Designing a minibinder against a Pseudomonas immunity protein 40 domain

The target is an immunity protein 40 domain-containing protein from Pseudomonas.

Target sequence: MVIFWSEEIDAILDAGDSLESSGVRNWALTPVQAIDAIVRLSDAGVAILGGDVYVLGLGHVEQDYNSWFCNKDNFESEADFVVRSALEAREYVECYGVSNDGVFFALVPRA

Starting binder sequence: SNLSSEEKAEKLLKQLIEVVKKPPNEEYALYIIRKLRVVIDSKELAEKASEVVLKAAKEVKNEDAKSILLIALGEFAEVIAEN

Computed backbone of the complex, before any changes:
């Protein structure tokens, strides 16, 4: 099973450190990188389904198993979901980043 | 990290079960299943994970959620067969 996104989405996310050594095709983004990626995904019309938190371990990033997810409501337009999911992602990153040093985020965009 | 493979799998299974209750998040659920496949490193852990997922699949009413959980069972069955 392989999870791929478009070249446009990959170009936004690859600012971070690759997680392929952990068997995951994604990138760990600093809080600043994650906020930039959230804005760029939203500008591209791509909703954000959720994300995972990583922390710096002994020479590598490791998942700490904190996460969030954001589901589209039945009556919500795709455009409204893009906006709302970006706001929720940004709020999570800002809140978590203020409370914790040395944290990174992997975003899960809607394909 | 001080978490065992079993502890990591438990956390990911909890996330998977939570995510599939809201079917529009199918893509995130598949992403979690991929991570579970990496973390589950033994036949015994795959069997334990399968028991948890099977119980959840019997309890969910949404057919899309049930289908996603069956995908996870298939992935764990491959681990069992390989070990």
């Amino acid at each position: 099973m392989v999870i791929f996104w478009s070249e446009e989405i990959d170009a936004i996310l690859d600012a971070g450190d690759s997680l392929e050594s952990s068997g995951v095709r994604n990138w760990a983004l600093t809080p600043v990188q994650a906020i930039d990626a959230i804005v760029r995904l939203s500008d591209a019309g791509v909703a954000i389904l959720g994300g995972d938190v990583y922390v710096l371990g002994l020479g590598h990033v490791e998942q700490d198993y904190n996460s969030w997810f954001c589901n589209k409501d039945n009556f919500e337009s795709e455009a409204d979901f893009v906006v709302r999911s970006a706001l929720e992602a940004r709020e999570y990153v800002e809140c978590y980043g203020v409370s914790n040093d040395g944290v990174f985020f992997a975003l899960v965009p809607r394909a | 990290s001080n978490l065992s493979s079993e502890e990591k799998a438990e956390k990911l299974l909890k996330q998977l079960i939570e995510v599939v209750k809201k079917p529009p998040n199918e893509e995130y659920a598949l992403y979690i299943i991929r991570k579970l496949r990496v973390v589950i490193d033994s036949k015994e852990l795959a069997e334990k994970a399968s028991e948890v997922v099977l119980k959840a699949a019997k309890e969910v009413k949404n057919e899309d959620a049930k289908s996603i959980l069956l995908i996870a069972l298939g992935e764990f069955a491959e681990v069992i067969a390989e070990n």

Every structure and binding effect described here is computed, and none has been measured.

In the first round, the starting design is the current lead. Its Gln15, in the first helix, hydrogen-bonds to the target's Ser67 and to the backbone of Tyr65. What comes of the edit Gln15 to Ile?

Prediction: The variant ranks about level with the current lead, and Gln15 stays. Isoleucine cannot make those hydrogen bonds and only grazes both target residues. New bonds from the binder's Asn25 to the target's Cys70 backbone, and from its Lys35 to the target's Tyr54, may offset the loss.

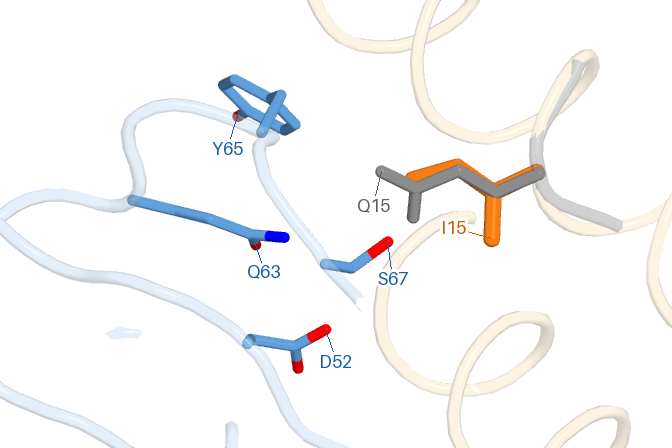
Gln15 to Ile, with the old side chain in gray, the new one in orange, and the target's Asp52, Gln63, Tyr65 and Ser67 in blue. These views use one predicted model apiece and draw its polar contacts as dashes; only those that persist from model to model count as bonds in the text.

The binder's Leu3, in the opening loop, rests against the target's Tyr65. How does Leu3 to Ile fare?

Prediction: It ranks lower and is dropped. Ile3 still meets Tyr65, but the binder loses hydrogen bonds from Ser1 to the target's Glu62 and from Gln15 to the Tyr65 backbone, while gaining contacts elsewhere. Branching closer to the backbone may shift how this end of the binder sits.

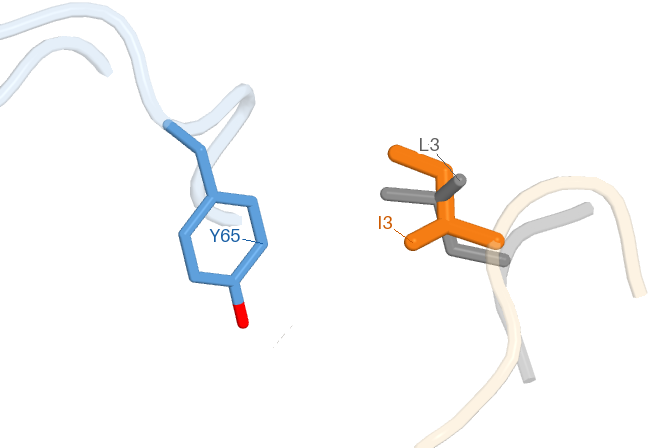
Leu3 to Ile, beside the target's Tyr65.

Val38, in the binder's second helix, lies against the target's Gly23. What does Val38 to Ala do?

Prediction: The ranking is essentially unchanged, so the current lead stands. Alanine only brushes the target's Ser22 and Gly23, which suggests that the valine's contact contributes little.

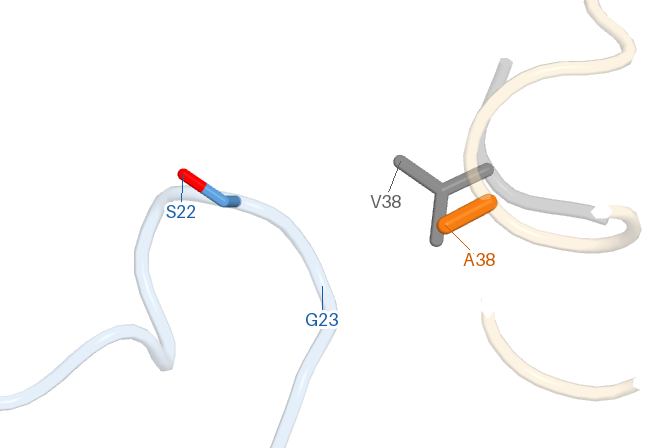
Val38 to Ala, near the target's Ser22 and Gly23.

The binder's Lys22, in the loop after the first helix, makes only glancing contact with the target's Asn71. What about Lys22 to Leu?

Prediction: This design ranks lower, and lysine is retained. Leucine sits more closely against Asn71, but a greasy side chain probably gains little from a polar amide, and the loop may be better served by a residue that is comfortable in water.

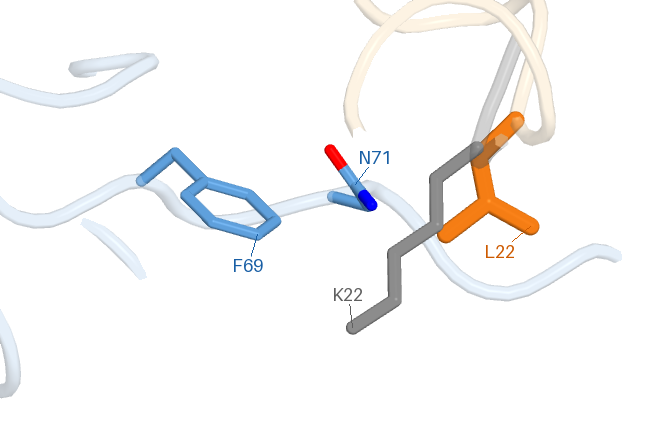
Lys22 to Leu, with the target's Phe69 and Asn71.

Lys35, in the binder's second helix, touches the target's Val24, forms a salt bridge with Asp52 and hydrogen-bonds to Gln63. Where does Lys35 to Phe land?

Prediction: It ranks far lower and is set aside. The ring keeps the Val24 contact but makes neither polar interaction, and the binder's Glu27, Ile33 and Val38 also lose contacts. The polar groups on this part of the target seem poorly matched by a hydrophobic ring.

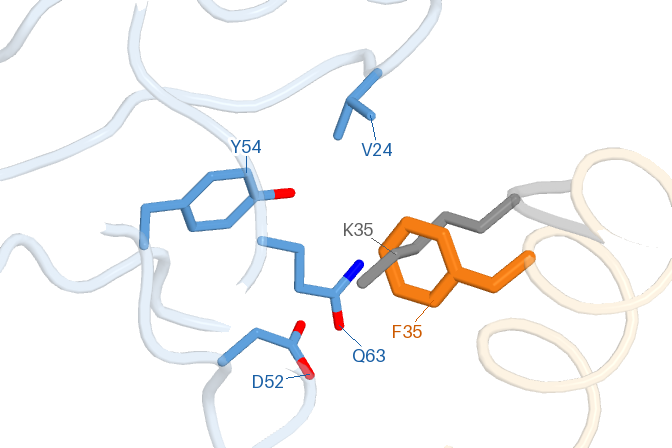
Lys35 to Phe, among the target's Val24, Asp52, Tyr54 and Gln63.

On the same helix, the binder's Leu30 leans on the target's Met1. What follows from Leu30 to Phe?

Prediction: The two designs rank about the same, and Leu30 remains. Phenylalanine also leans on Met1, so either hydrophobic side chain appears to serve, with no evident reward for extra bulk.

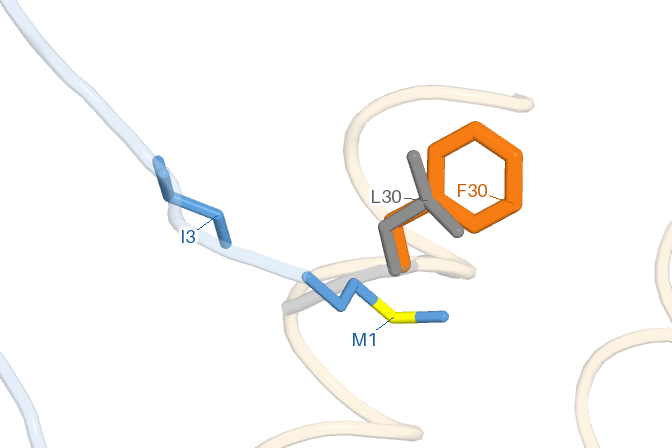
Leu30 to Phe, next to the target's Met1 and Ile3.

The binder's Tyr31, also in the second helix, nestles against the target's Trp5, Val24 and Val108 and hydrogen-bonds to Asn26. What happens with Tyr31 to Asn?

Prediction: The design ranks far lower, so tyrosine stays. Asparagine merely skims the target's Ile3, Asp52 and Val108, and the binder's Lys35 loses its hold on Val24 and Gln63. The short amide probably cannot fill the hydrophobic space or reach Asn26.

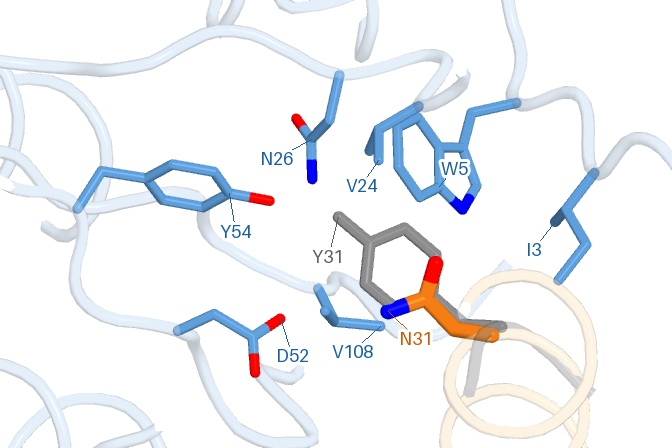
Tyr31 to Asn, with target residues including Trp5, Val24, Asn26 and Val108.

The current lead still has Lys35 engaging the target's Val24, Asp52 and Gln63. How does Lys35 to Arg compare?

Prediction: It ranks on a par with the current lead and is not adopted. Arginine reproduces the Val24 contact, the Asp52 salt bridge and the Gln63 hydrogen bond, so one long, positive side chain apparently stands in for the other.

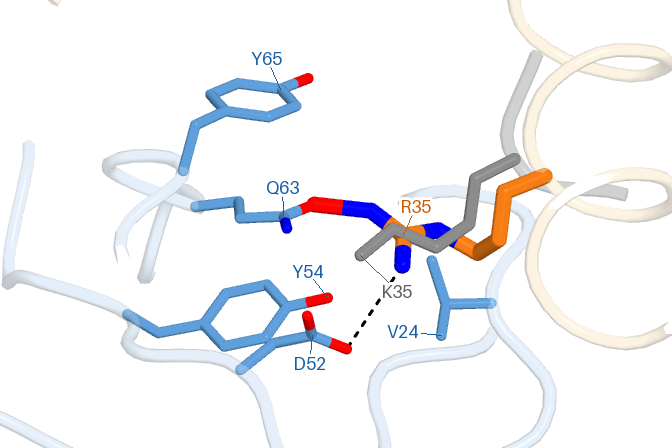
Lys35 to Arg, facing the target's Val24, Asp52, Tyr54, Gln63 and Tyr65.

With the same target partners around the binder's Lys35, namely Val24, Asp52 and Gln63, what is the effect of Lys35 to Glu?

Prediction: This variant ranks higher and becomes the current lead. Glu35 keeps the hydrogen bond to Gln63, but gives up the Val24 contact and puts a negative charge near Asp52. Elsewhere, the binder's Asn25 settles against the target's Leu49. These contacts do not readily explain the gain, though they suggest that a salt bridge from position 35 is dispensable.

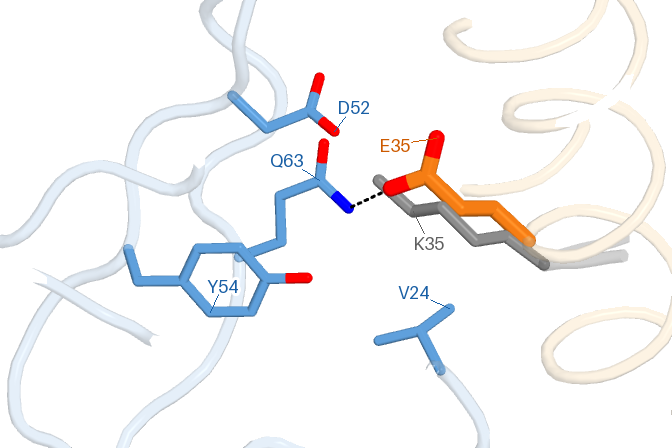
Lys35 to Glu, with the target's Val24, Asp52, Tyr54 and Gln63.

Lys11, in the binder's first helix, lies along the target's Tyr65. On the current lead, now carrying Glu35, what does Lys11 to Phe bring?

Prediction: It ranks far lower and is discarded. No reliable bound arrangement emerges, so there are no new contacts to interpret. Possibly a flexible lysine can drape over the tyrosine where a rigid ring cannot fit.

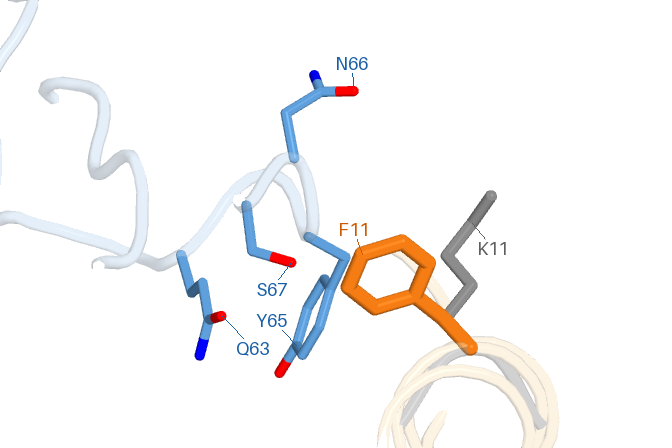
Lys11 to Phe, overlaid on the earlier design's pose near the target's Gln63, Tyr65, Asn66 and Ser67.

Asn25, in the loop before the binder's second helix, touches the target's Leu49 and Asn71, hydrogen-bonding to the backbone of the former and to the latter. How does Asn25 to Trp turn out?

Prediction: The result ranks far lower, and Asn25 is kept. Tryptophan still meets Leu49 and bonds to Asn71, adds contacts with the target's Lys72, Phe81 and Arg110, and trades the Leu49 backbone bond for one to Cys70. The broader contact does not explain the drop. Perhaps the bulky ring strains a loop that suits a compact asparagine.

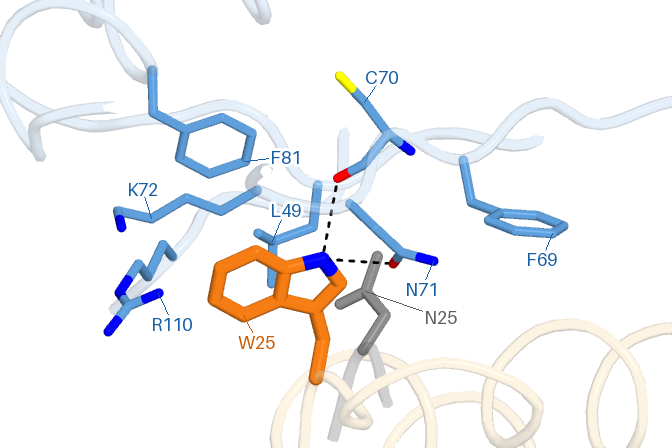
Asn25 to Trp, among target residues including Leu49, Cys70, Asn71, Lys72, Phe81 and Arg110.

The binder's Lys8, in the first helix, also rests on the target's Tyr65. What is the outcome of Lys8 to Thr?

Prediction: Threonine ranks far lower and is not carried forward. The complex cannot be modelled with confidence, leaving the cause uncertain. A short, branched side chain may fail to reach Tyr65, and it is generally less favorable in a helix.

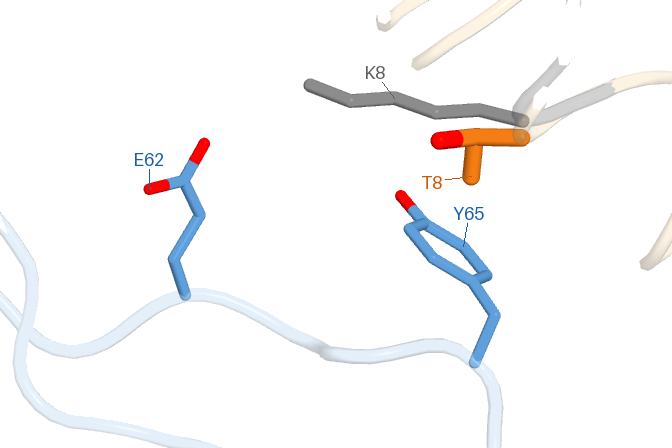
Lys8 to Thr, superimposed on the earlier design's pose beside the target's Glu62 and Tyr65.

In the current lead, Tyr31 sits against the target's Trp5 and Val108 and hydrogen-bonds to Asn26. What does Tyr31 to Ile yield?

Prediction: It ranks far lower, leaving tyrosine in place. Ile31 retains only the Trp5 contact, and the binder also loses the bond from Glu35 to Gln63 and the contact from Val38 to Gly23. Hydrophobic character alone seems insufficient without tyrosine's reach and hydroxyl.

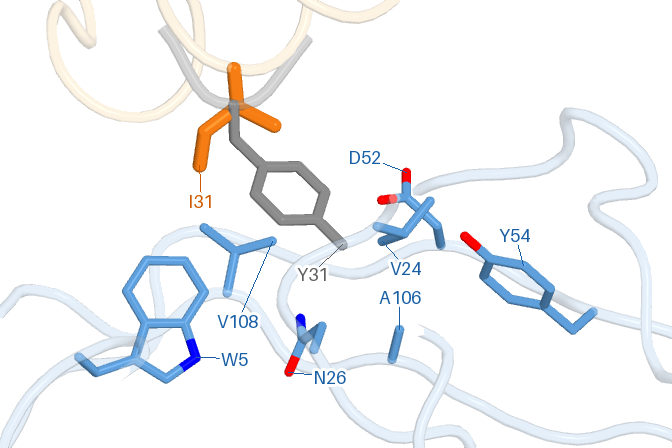
Tyr31 to Ile, with target residues including Trp5, Asn26 and Val108.

Again starting from the binder's Tyr31 and its contacts with the target's Trp5, Val108 and Asn26, what about Tyr31 to Asp?

Prediction: This edit also ranks far lower and is dropped, with no trustworthy placement of the binder. Like asparagine and isoleucine, aspartate lacks the ring and its reach. It would probably also bring a charge into a largely hydrophobic spot near the target's Asp52.

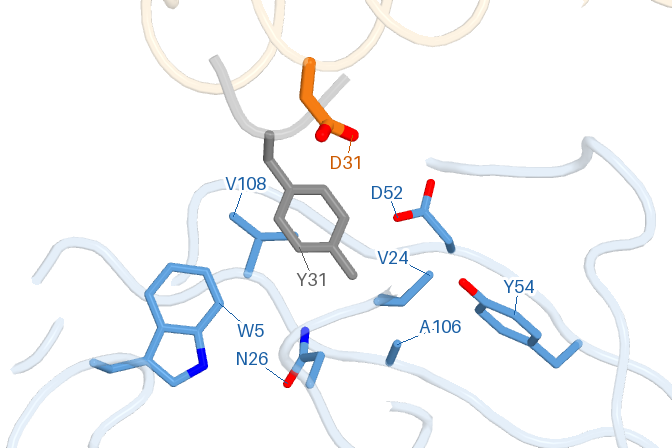
Tyr31 to Asp, shown with target residues including Trp5, Asn26, Asp52 and Val108.

The binder's Glu35 hydrogen-bonds to the target's Gln63 and lies near the like charge of Asp52. How does Glu35 to Asp rank?

Prediction: It ranks far lower, so glutamate stays. One carbon shorter, aspartate remains near Asp52 but loses the Gln63 bond, and the binder's Tyr28, Tyr31 and Val38 shed contacts too. Lysine, arginine and glutamate all bond to Gln63, while phenylalanine and aspartate do not. Reaching it with a polar tip therefore seems to matter more than the sign of the charge.

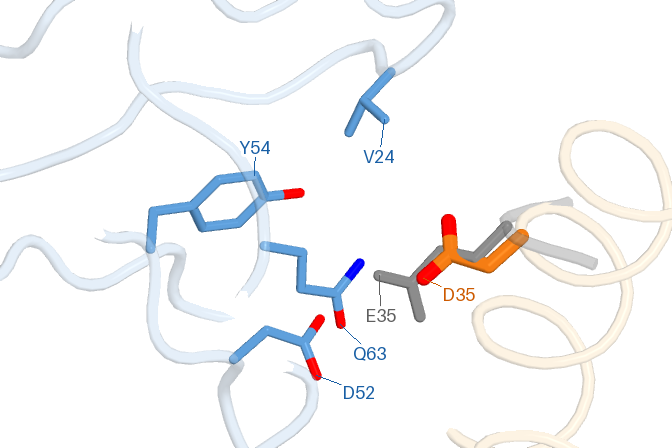
Glu35 to Asp, near the target's Val24, Asp52, Tyr54 and Gln63.

Leu12, in the binder's first helix, presses against the target's Tyr65. What comes of Leu12 to Arg?

Prediction: The design ranks higher and takes over as the current lead. Arginine keeps the Tyr65 contact and adds a salt bridge to the target's Asp52. The binder's Glu35 no longer crowds Asp52 and now touches Val24, although Asn25 and Tyr28 stop resting on Leu49. Arg12 likely gives Asp52 the positive partner it lost with Lys35, though this edit is tested only alongside Glu35.

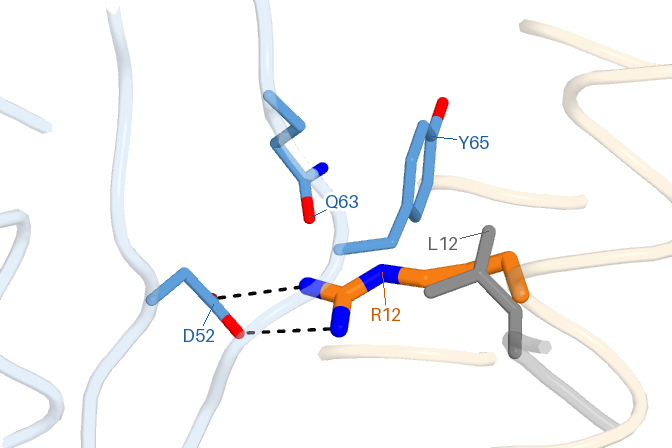
Leu12 to Arg, with the target's Asp52, Gln63 and Tyr65.

The best design overall carries Lys35 to Glu and Leu12 to Arg. It ranks far higher than the starting design, and its interface is predicted with confidence.

Final binder sequence: SNLSSEEKAEKRLKQLIEVVKKPPNEEYALYIIRELRVVIDSKELAEKASEVVLKAAKEVKNEDAKSILLIALGEFAEVIAEN

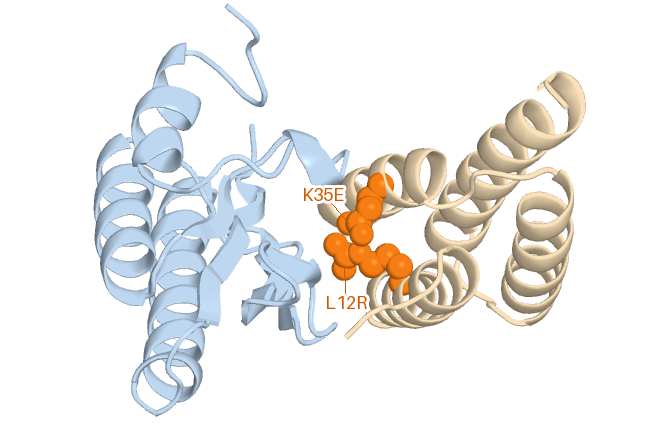
The whole final complex, with the target in pale blue, the binder in pale orange and the side chains that differ from the start as orange spheres.

For this target, the predictions favor tyrosine at binder position 31, with its ring against the target's Trp5 and Val108 and a hydrogen bond to Asn26. Position 35 needs a long polar side chain that reaches Gln63, with glutamate the best of those tried. Alongside it, arginine at position 12 pairs with Asp52. Around the target's Tyr65, the predictions favor keeping Leu3 and the flexible Lys8 and Lys11, and near Asn71 they favor Lys22 and the compact Asn25. The binder's Tyr28 bonds to the target's Gly51 backbone and Asp52, and Glu27 pairs with Arg110, but neither is tested by an edit.

Binder positions 15, 30 and 38 each tolerate the one edit tried. The predictions argue against smaller side chains at 8 or 31, aspartate at 35, isoleucine at 3, leucine at 22, and bulky rings at 11, 25 or 35, even where the new residue touches more of the target.